The site on DivK, a bacterial response regulator from Cupriavidus necator, sets a mixed chemical problem: a largely nonpolar helical surface that rewards burial, edged by acidic and basic residues that must be matched or left in water. The binder is an antibody Fv, with chains VH and VL, each numbered sequentially. Read every structure and every effect on binding here as a prediction from computed models, not a measurement.

Target, DivK: MPRRRVLVVDDNADSADSMAELLGLLGHEARAAHGGQQALDLVAEFRPDCVLLDLEMPDMSGFEVLPVLRQACAPRAVQFLALTGRGTAEDQRRSELAGFHAHLTKPLAIEALSRALAAPAPYKER
Starting Fv: VH: EVQLVESGGGLVQPGGSLRLSCAASGFNLSWYEMHWVRQAPGKGLEWVAATQSPLKKKTYADSVKGRFTISADTSKNTAYLQMNSLRAEDTAVYYCARDLEGFEDILEYWGQGTLVTVSS VL: DIQMTQSPSSLSASVGDRVTITCRASQSISNYLAWYQQKPGKAPKLLIYSADALQSGVPSRFSGSRSGTDFTLTISSLQPEDFATYYCQQYDSGVTFGQGTKVEIK

Predicted complex (target, then binder):
Amino acid sequence: MPRRRVLVVDDNADSADSMAELLGLLGHEARAAHGGQQALDLVAEFRPDCVLLDLEMPDMSGFEVLPVLRQACAPRAVQFLALTGRGTAEDQRRSELAGFHAHLTKPLAIEALSRALAAPAPYKER
Amino acid sequence: EVQLVESGGGLVQPGGSLRLSCAASGFNLSWYEMHWVRQAPGKGLEWVAATQSPLKKKTYADSVKGRFTISADTSKNTAYLQMNSLRAEDTAVYYCARDLEGFEDILEYWGQGTLVTVSS
Amino acid sequence: DIQMTQSPSSLSASVGDRVTITCRASQSISNYLAWYQQKPGKAPKLLIYSADALQSGVPSRFSGSRSGTDFTLTISSLQPEDFATYYCQQYDSGVTFGQGTKVEIK
Repeated sequence: MPRRRVLVVDDNADSADSMAELLGLLGHEARAAHGGQQALDLVAEFRPDCVLLDLEMPDMSGFEVLPVLRQACAPRAVQFLALTGRGTAEDQRRSELAGFHAHLTKPLAIEALSRALAAPAPYKER
Repeated sequence: EVQLVESGGGLVQPGGSLRLSCAASGFNLSWYEMHWVRQAPGKGLEWVAATQSPLKKKTYADSVKGRFTISADTSKNTAYLQMNSLRAEDTAVYYCARDLEGFEDILEYWGQGTLVTVSS
Repeated sequence: DIQMTQSPSSLSASVGDRVTITCRASQSISNYLAWYQQKPGKAPKLLIYSADALQSGVPSRFSGSRSGTDFTLTISSLQPEDFATYYCQQYDSGVTFGQGTKVEIK
């Protein structure tokens, strides 16, 4: 399974830090960002190939962080994975159309996370 | 509840200037695209300008480049359109709008509009 | 620049009719097309994005489709509240609206 460079974005610091630590134990390089602004500040230095983005952040929609980070990383192709408690087919379709490569529902199983990281999605236009 | 309220419209002579305001509530403007769209009386919709505050990206329609400036003040949660060198063809209702979350250039929320009339 | 050509410019229909509005892009825009409804004296309301995805709260009688550069908005059974002007909008490169289609009661 290829090693990934994962930026975890969640305004809950304990959740973000714990997820980054878990990804490290799984053999990936991971950094935690405790909100959208910190993520934006980190992407130039860390240069992630994958962003795990919690959609349920109180001060800003995690959906709105997506296009900002995508633009900041351009032209570098970056995989965006949504993490949320919302799991209906409509929620998944909304995430897909916004440009997320996978929609991961809480509570997150390690197997689902590993599958999403192991199978990088093809480049999507916009 | 998301609300956008435009203000600052009025009657102005050709060559004059006007600043429109778009006061946002129910969301933090700092992470959203804000757009201005205008509609001349009895006519269709015409996109004017957009800004994305975190990246400070600004884009304009060719018809207004060099004359209009879009901006935002995140501390006031307000977007602005500075309109200079106004012409009769700039007469329109001006709407501000916020993007659909996770998408660029799709307009989910709109204000009520403010009328700008450019006439001698 | 991408141009959007809407047809017809206006149409008259009765409650219960199936209504179809077409929008053609001057070049490929993938599925980056939205539809808006605007009633007199009101701001536009988003109906459809990504060519066929229904915005939250929009009745299921509205649907969108794509064939190449041709896009269609369909109202399967026209209701009294659907008399309005409809605009398509591309968002592949910048923002361009079609000229609008006015739907009037017969």

In the starting model, VH W31 lies over the target's G36, Q37, M60, V65 and V68, and VH L55 over V68 and Q71. VH F103 covers the target's R94, L97 and A98, while VL S50 also touches L97. Polar contacts surround this core, and VH D99 sits near the target's E64, a like charge. This Fv is the first parent.

The first design combines VH W31→F + VH E101→N. W31 is the broad aromatic contact just described; E101 hydrogen-bonds to the target's S61 through its side chain and to R94 through its backbone. The way I see it, this pair is a large predicted loss for binding, and the parent stays. The model no longer settles on a credible complex, so there are no new contacts to read. Phenylalanine is smaller than tryptophan and probably fills less of the nonpolar surface, though the pair doesn't separate the two changes.

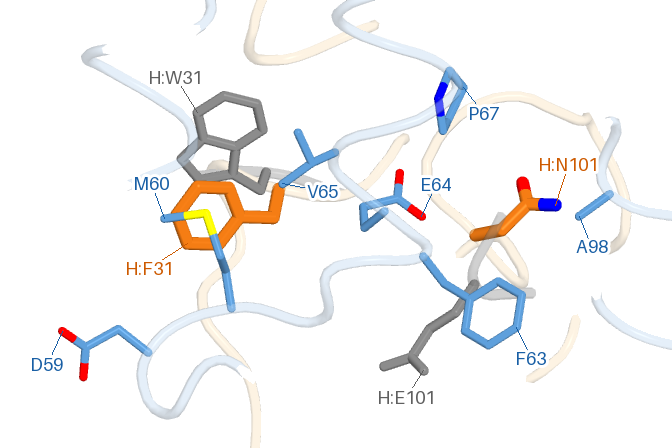
VH W31→F and E101→N, laid onto the parent's pose, with the old side chains in gray, the new ones in orange and target residues including M60, E64 and V65 in blue. Each close-up shows one of several predicted models, with close polar atoms joined by dashes; only those that persist from model to model count as bonds in the text.

The next design carries VH F103→W + VL Y91→R. In the parent, F103 packs against the target's R94, L97 and A98, and Y91 makes a backbone hydrogen bond to R126. Following these changes, the complex with the target is predicted to be far less stable, and the parent is kept. Again no reliable arrangement emerges. Tryptophan may be too large for the space phenylalanine fills, while the arginine adds positive charge near the target's R126; either could contribute.

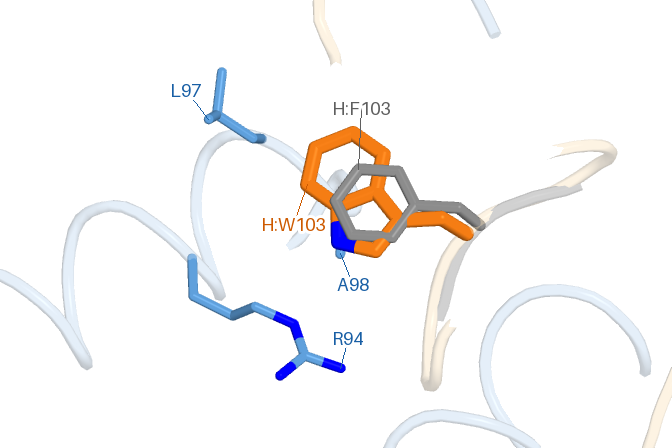
VH F103→W, laid onto the parent's pose, beside the target's R94, L97 and A98.

Now come VH S30→N + VH E101→P. S30 has no lasting contact with the target; E101 has its side-chain bond to S61 and its backbone bond to R94. The verdict on the pair is improved predicted binding, and this design becomes the parent. N30 still finds no steady partner, and P101 keeps the backbone hydrogen bond to R94 while giving up S61. The side-chain bond to S61 thus seems dispensable, though the contacts don't explain the gain.

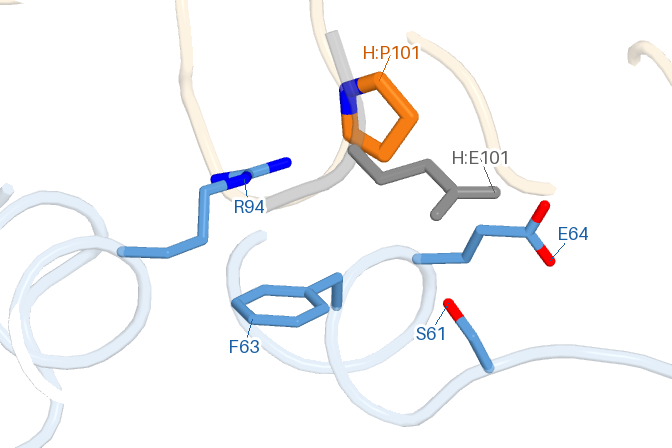
VH E101→P near the target's S61, F63, E64 and R94.

The following design has VH G102→S + VL S50→E. G102 pairs backbone to backbone with the target's F63, and S50 packs on L97. The way I see it, this is a large loss for modelled binding, so the parent is unchanged. No dependable pose remains. A charged glutamate suits nonpolar L97 poorly, and serine adds bulk where glycine has none; the two effects can't be told apart.

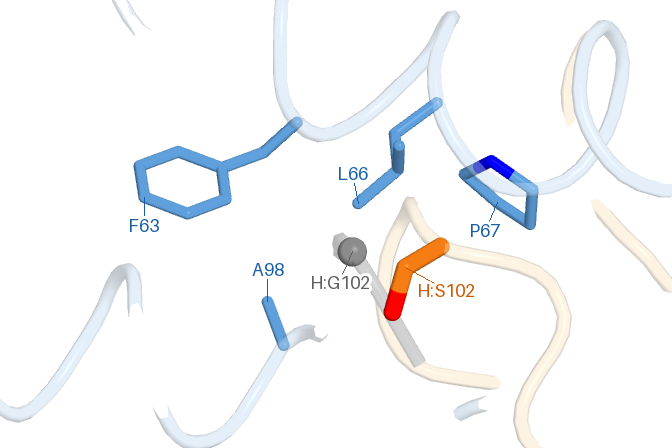
VH G102→S, laid onto the parent's pose, near the target's F63, L66, P67 and A98.

VH L55→Y + VH K57→Q comes next. In this parent, L55 packs on the target's L40, V68, Q71 and A72, whereas K57 only grazes Q71. Following the two changes, the complex is predicted to be much less stable, and the parent holds. The model gives no trustworthy placement. Tyrosine is larger and more polar than leucine, a likely poor match for this mostly nonpolar patch.

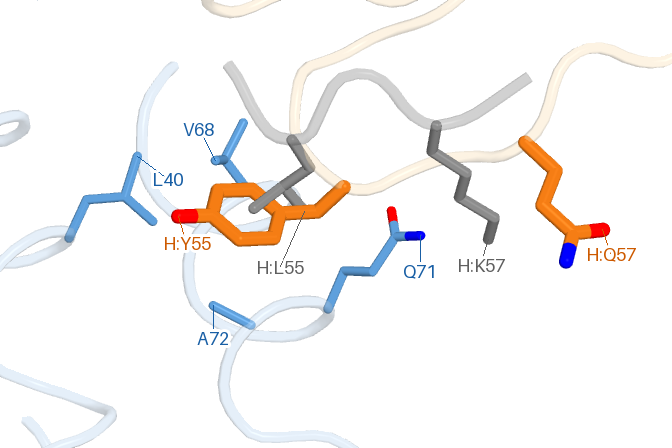
VH L55→Y and K57→Q near the target's L40, V68, Q71 and A72.

Another design tests the same VH position with VH L55→A + VL Y32→H. L55 has the contacts just listed, and VL Y32 packs on the target's R126. The verdict is strongly reduced binding, as predicted, and the parent remains. Once more the binding pose is lost. Alanine is too short to replace much of leucine's nonpolar surface, which may matter here, but the histidine arrives with it.

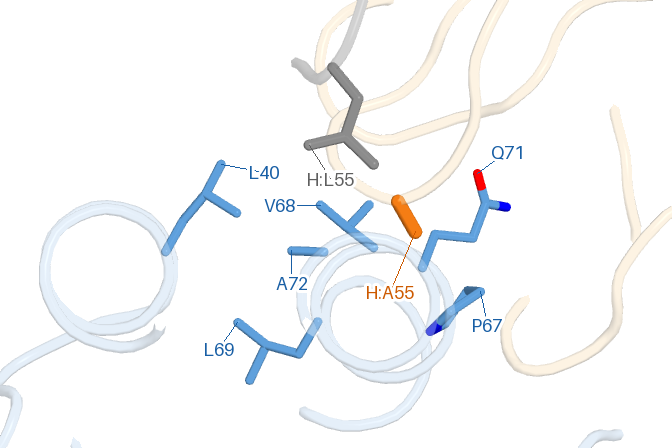
VH L55→A, laid onto the parent's pose, near target residues including L40, V68, Q71 and A72.

VH Q52→Y + VL S50→D follows. Q52 packs on the target's V68 and hydrogen-bonds to Q71; S50 rests on L97. The way I see it, the pair is a large predicted loss for binding, and the parent stands. The model finds no convincing complex. Tyrosine can't reproduce glutamine's amide, and aspartate puts charge beside a leucine, so both changes are suspects.

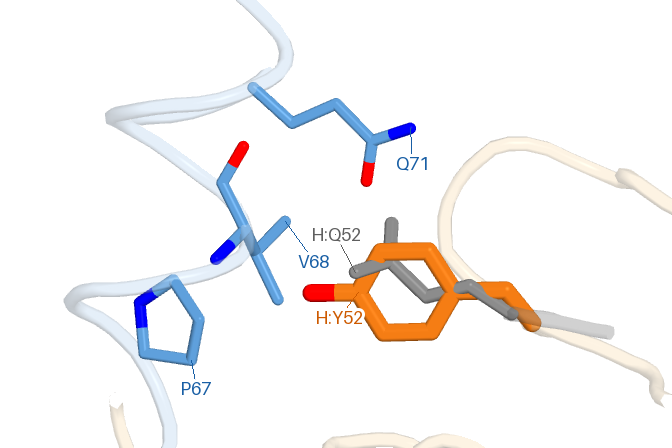
VH Q52→Y near the target's P67, V68 and Q71.

The next design makes VH Y32→L + VH E104→P. Y32 packs on and hydrogen-bonds to the target's E64. E104 packs on P67 and Q71, hydrogen-bonds to Q71 and forms a salt bridge with R126. Following these changes, the complex is predicted to be more stable, and the design becomes the parent. L32 still packs on E64 and P104 on P67, but the polar bonds are gone. Perhaps those bonds earn little once the cost of stripping water from polar groups is paid; which change helps is unresolved.

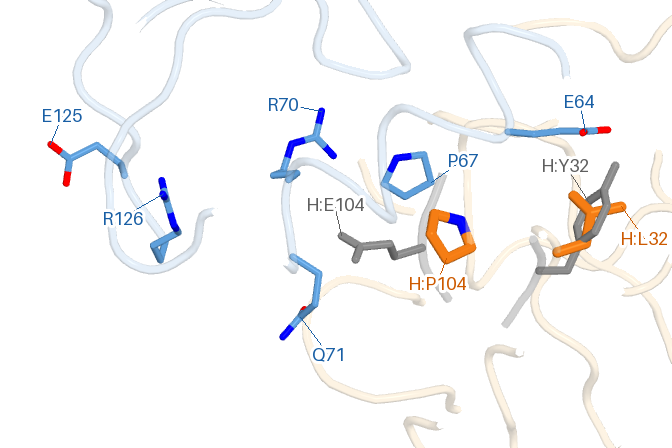
VH Y32→L and E104→P, with target residues including E64, P67, Q71 and R126.

VH P54→L + VH D99→E is then tried. P54 packs on the target's V68, while D99 has no steady contact. The verdict is improved binding, again a prediction, and this design is the new parent. L54 now reaches L40 as well as V68, and E99 comes only lightly against P67. The added nonpolar contact from leucine is a plausible source of the gain, though E99 isn't ruled out.

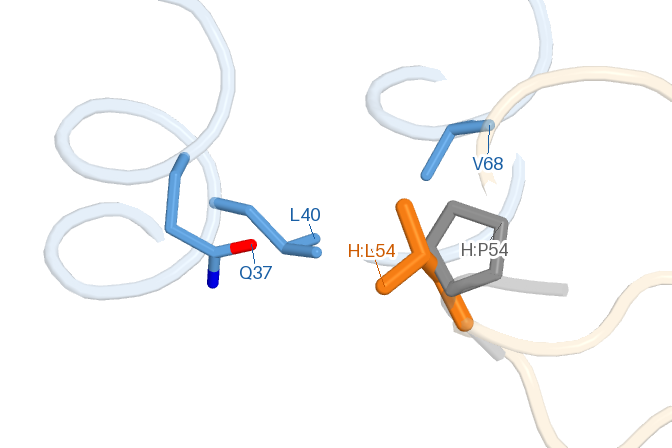
VH P54→L near the target's Q37, L40 and V68.

The next design pairs VH P104→E + VL Y32→E. P104 packs on the target's P67, and VL Y32 on R126. The way I see it, this is a loss for predicted binding, plain rather than large, and the parent is retained. E104 keeps P67 and gains a salt bridge with R70, and VH F103 picks up R94, but VL E32 hardly meets R126 despite their opposite charges. The added contacts evidently don't compensate, and they don't show which change costs more.

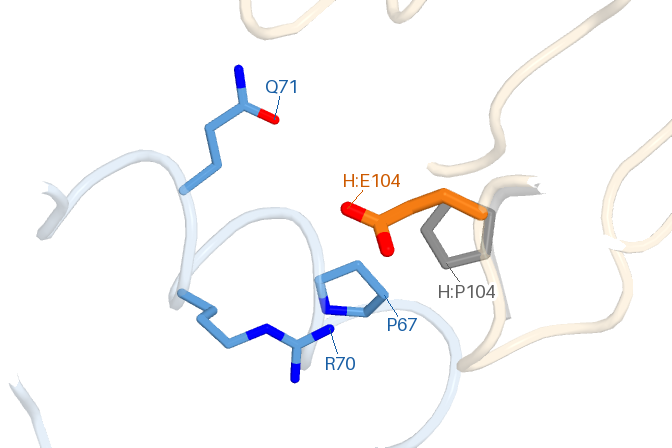
VH P104→E near the target's P67, R70 and Q71.

VH L54→R + VH F103→L comes next. L54 packs on the target's L40 and V68, F103 on L97 and A98. Following the pair, the complex is predicted to be far less stable, and the parent stays. R54 keeps both contacts and adds a hydrogen bond to Q37; L103 also keeps its two, but VH P104 loses P67. Leucine lacks phenylalanine's aromatic ring and size, and arginine brings charge to a nonpolar patch, so either may be at fault.

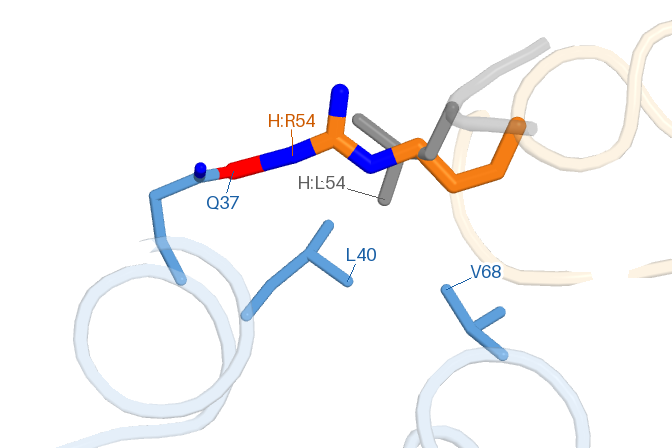
VH L54→R near the target's Q37, L40 and V68.

Another design has VH L32→Q + VH F103→Y. L32 packs on the target's E64, F103 on L97 and A98. The verdict is strongly reduced binding in the model, and the parent is kept. The whole pose shifts: Q32 gains a hydrogen bond to E64, but Y103 moves to R94, and the contacts of VH G102 with F63, VH P104 with P67 and VL S50 with L97 all disappear. Tyrosine's added hydroxyl may be unwelcome against L97 and A98, though glutamine shares the blame.

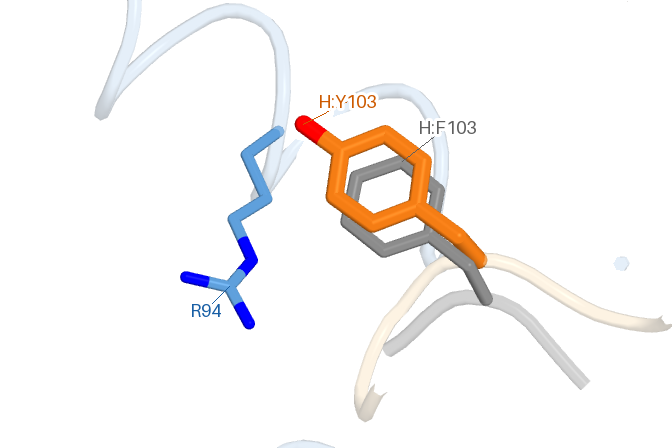
VH F103→Y beside the target's R94, with the old binder laid onto the new pose.

VH L55→I + VL Y32→H returns to two familiar positions. L55 packs on the target's V68, Q71 and A72, and VL Y32 on R126. The way I see it, the pair is a non-event for predicted binding, and the parent is not replaced. I55 keeps only Q71, and H32 lightly touches E125 and R126. Isoleucine matches leucine in size and nonpolar character, which may be why it is tolerated; the same histidine also accompanied L55→A, so alanine looks the likelier culprit there.

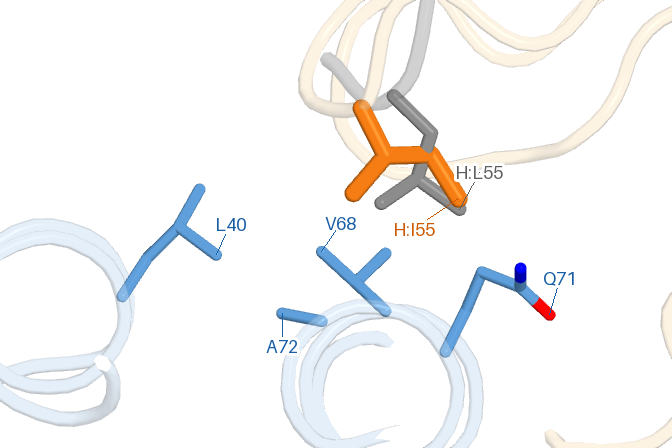
VH L55→I near the target's L40, V68, Q71 and A72.

In VH L32→N + VL Y32→F, the VH residue packs on the target's E64 and the VL residue on R126. Following the changes, the complex is predicted to be about equally stable, and the parent again stays. N32 adds a hydrogen bond to E64, F32 still packs on R126, and VH N28 gains a side-chain bond to the backbone of D59. The extra polar contacts bring no clear benefit, perhaps because they merely replace bonds to water.

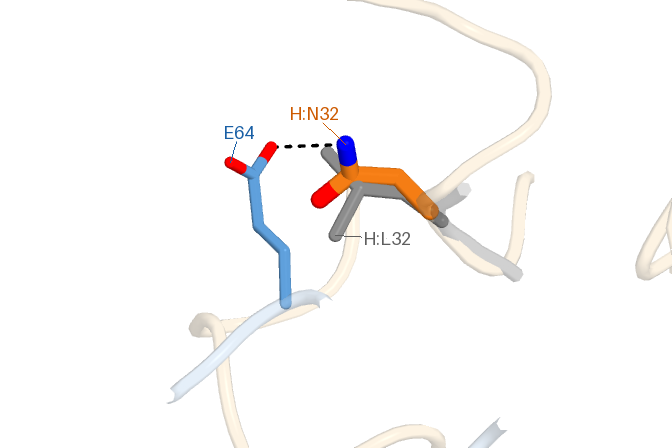
VH L32→N beside the target's E64.

The best design is therefore the one made by VH P54→L + VH D99→E, which also carries S30→N, E101→P, Y32→L and E104→P in VH. It is predicted to bind far better than the starting Fv.

Final Fv: VH: EVQLVESGGGLVQPGGSLRLSCAASGFNLNWLEMHWVRQAPGKGLEWVAATQSLLKKKTYADSVKGRFTISADTSKNTAYLQMNSLRAEDTAVYYCARELPGFPDILEYWGQGTLVTVSS VL: DIQMTQSPSSLSASVGDRVTITCRASQSISNYLAWYQQKPGKAPKLLIYSADALQSGVPSRFSGSRSGTDFTLTISSLQPEDFATYYCQQYDSGVTFGQGTKVEIK

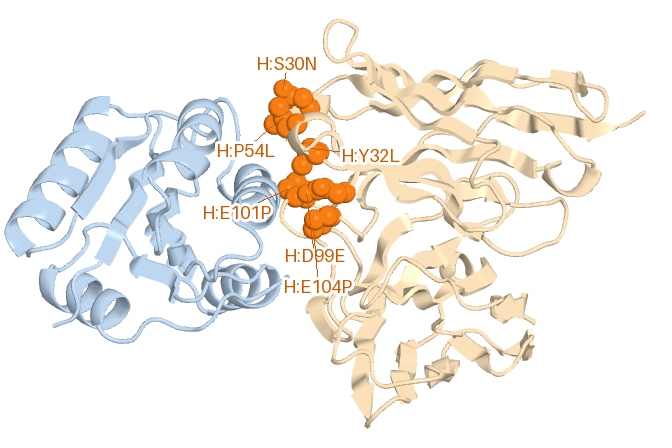
The whole final complex, with the target in pale blue, the binder in pale orange and the side chains that differ from the start as orange spheres.

The predictions favor a nonpolar core with restrained polar edges. In VH, W31 covers the central helical patch and is best left as tryptophan. Position 55 wants a mid-sized aliphatic: leucine or isoleucine, not alanine or tyrosine. Position 54 suits leucine, which reaches L40 and V68. F103 looks the least replaceable, since tryptophan, leucine and tyrosine all appear in designs with large losses, though always with a partner change. Proline serves at 101, where the backbone bond to R94 survives, and at 104, against P67. Position 32 accepts leucine or asparagine beside E64. G102 is best kept for its backbone pairing with F63.

In VL, the predictions favor a small, uncharged residue at 50, against L97, and an aromatic ring at 32, near R126. Avoid acids at both, and don't count on a new hydrogen bond or salt bridge to repay lost nonpolar fit. Most of these changes were tested in pairs, so the lessons for single positions remain provisional.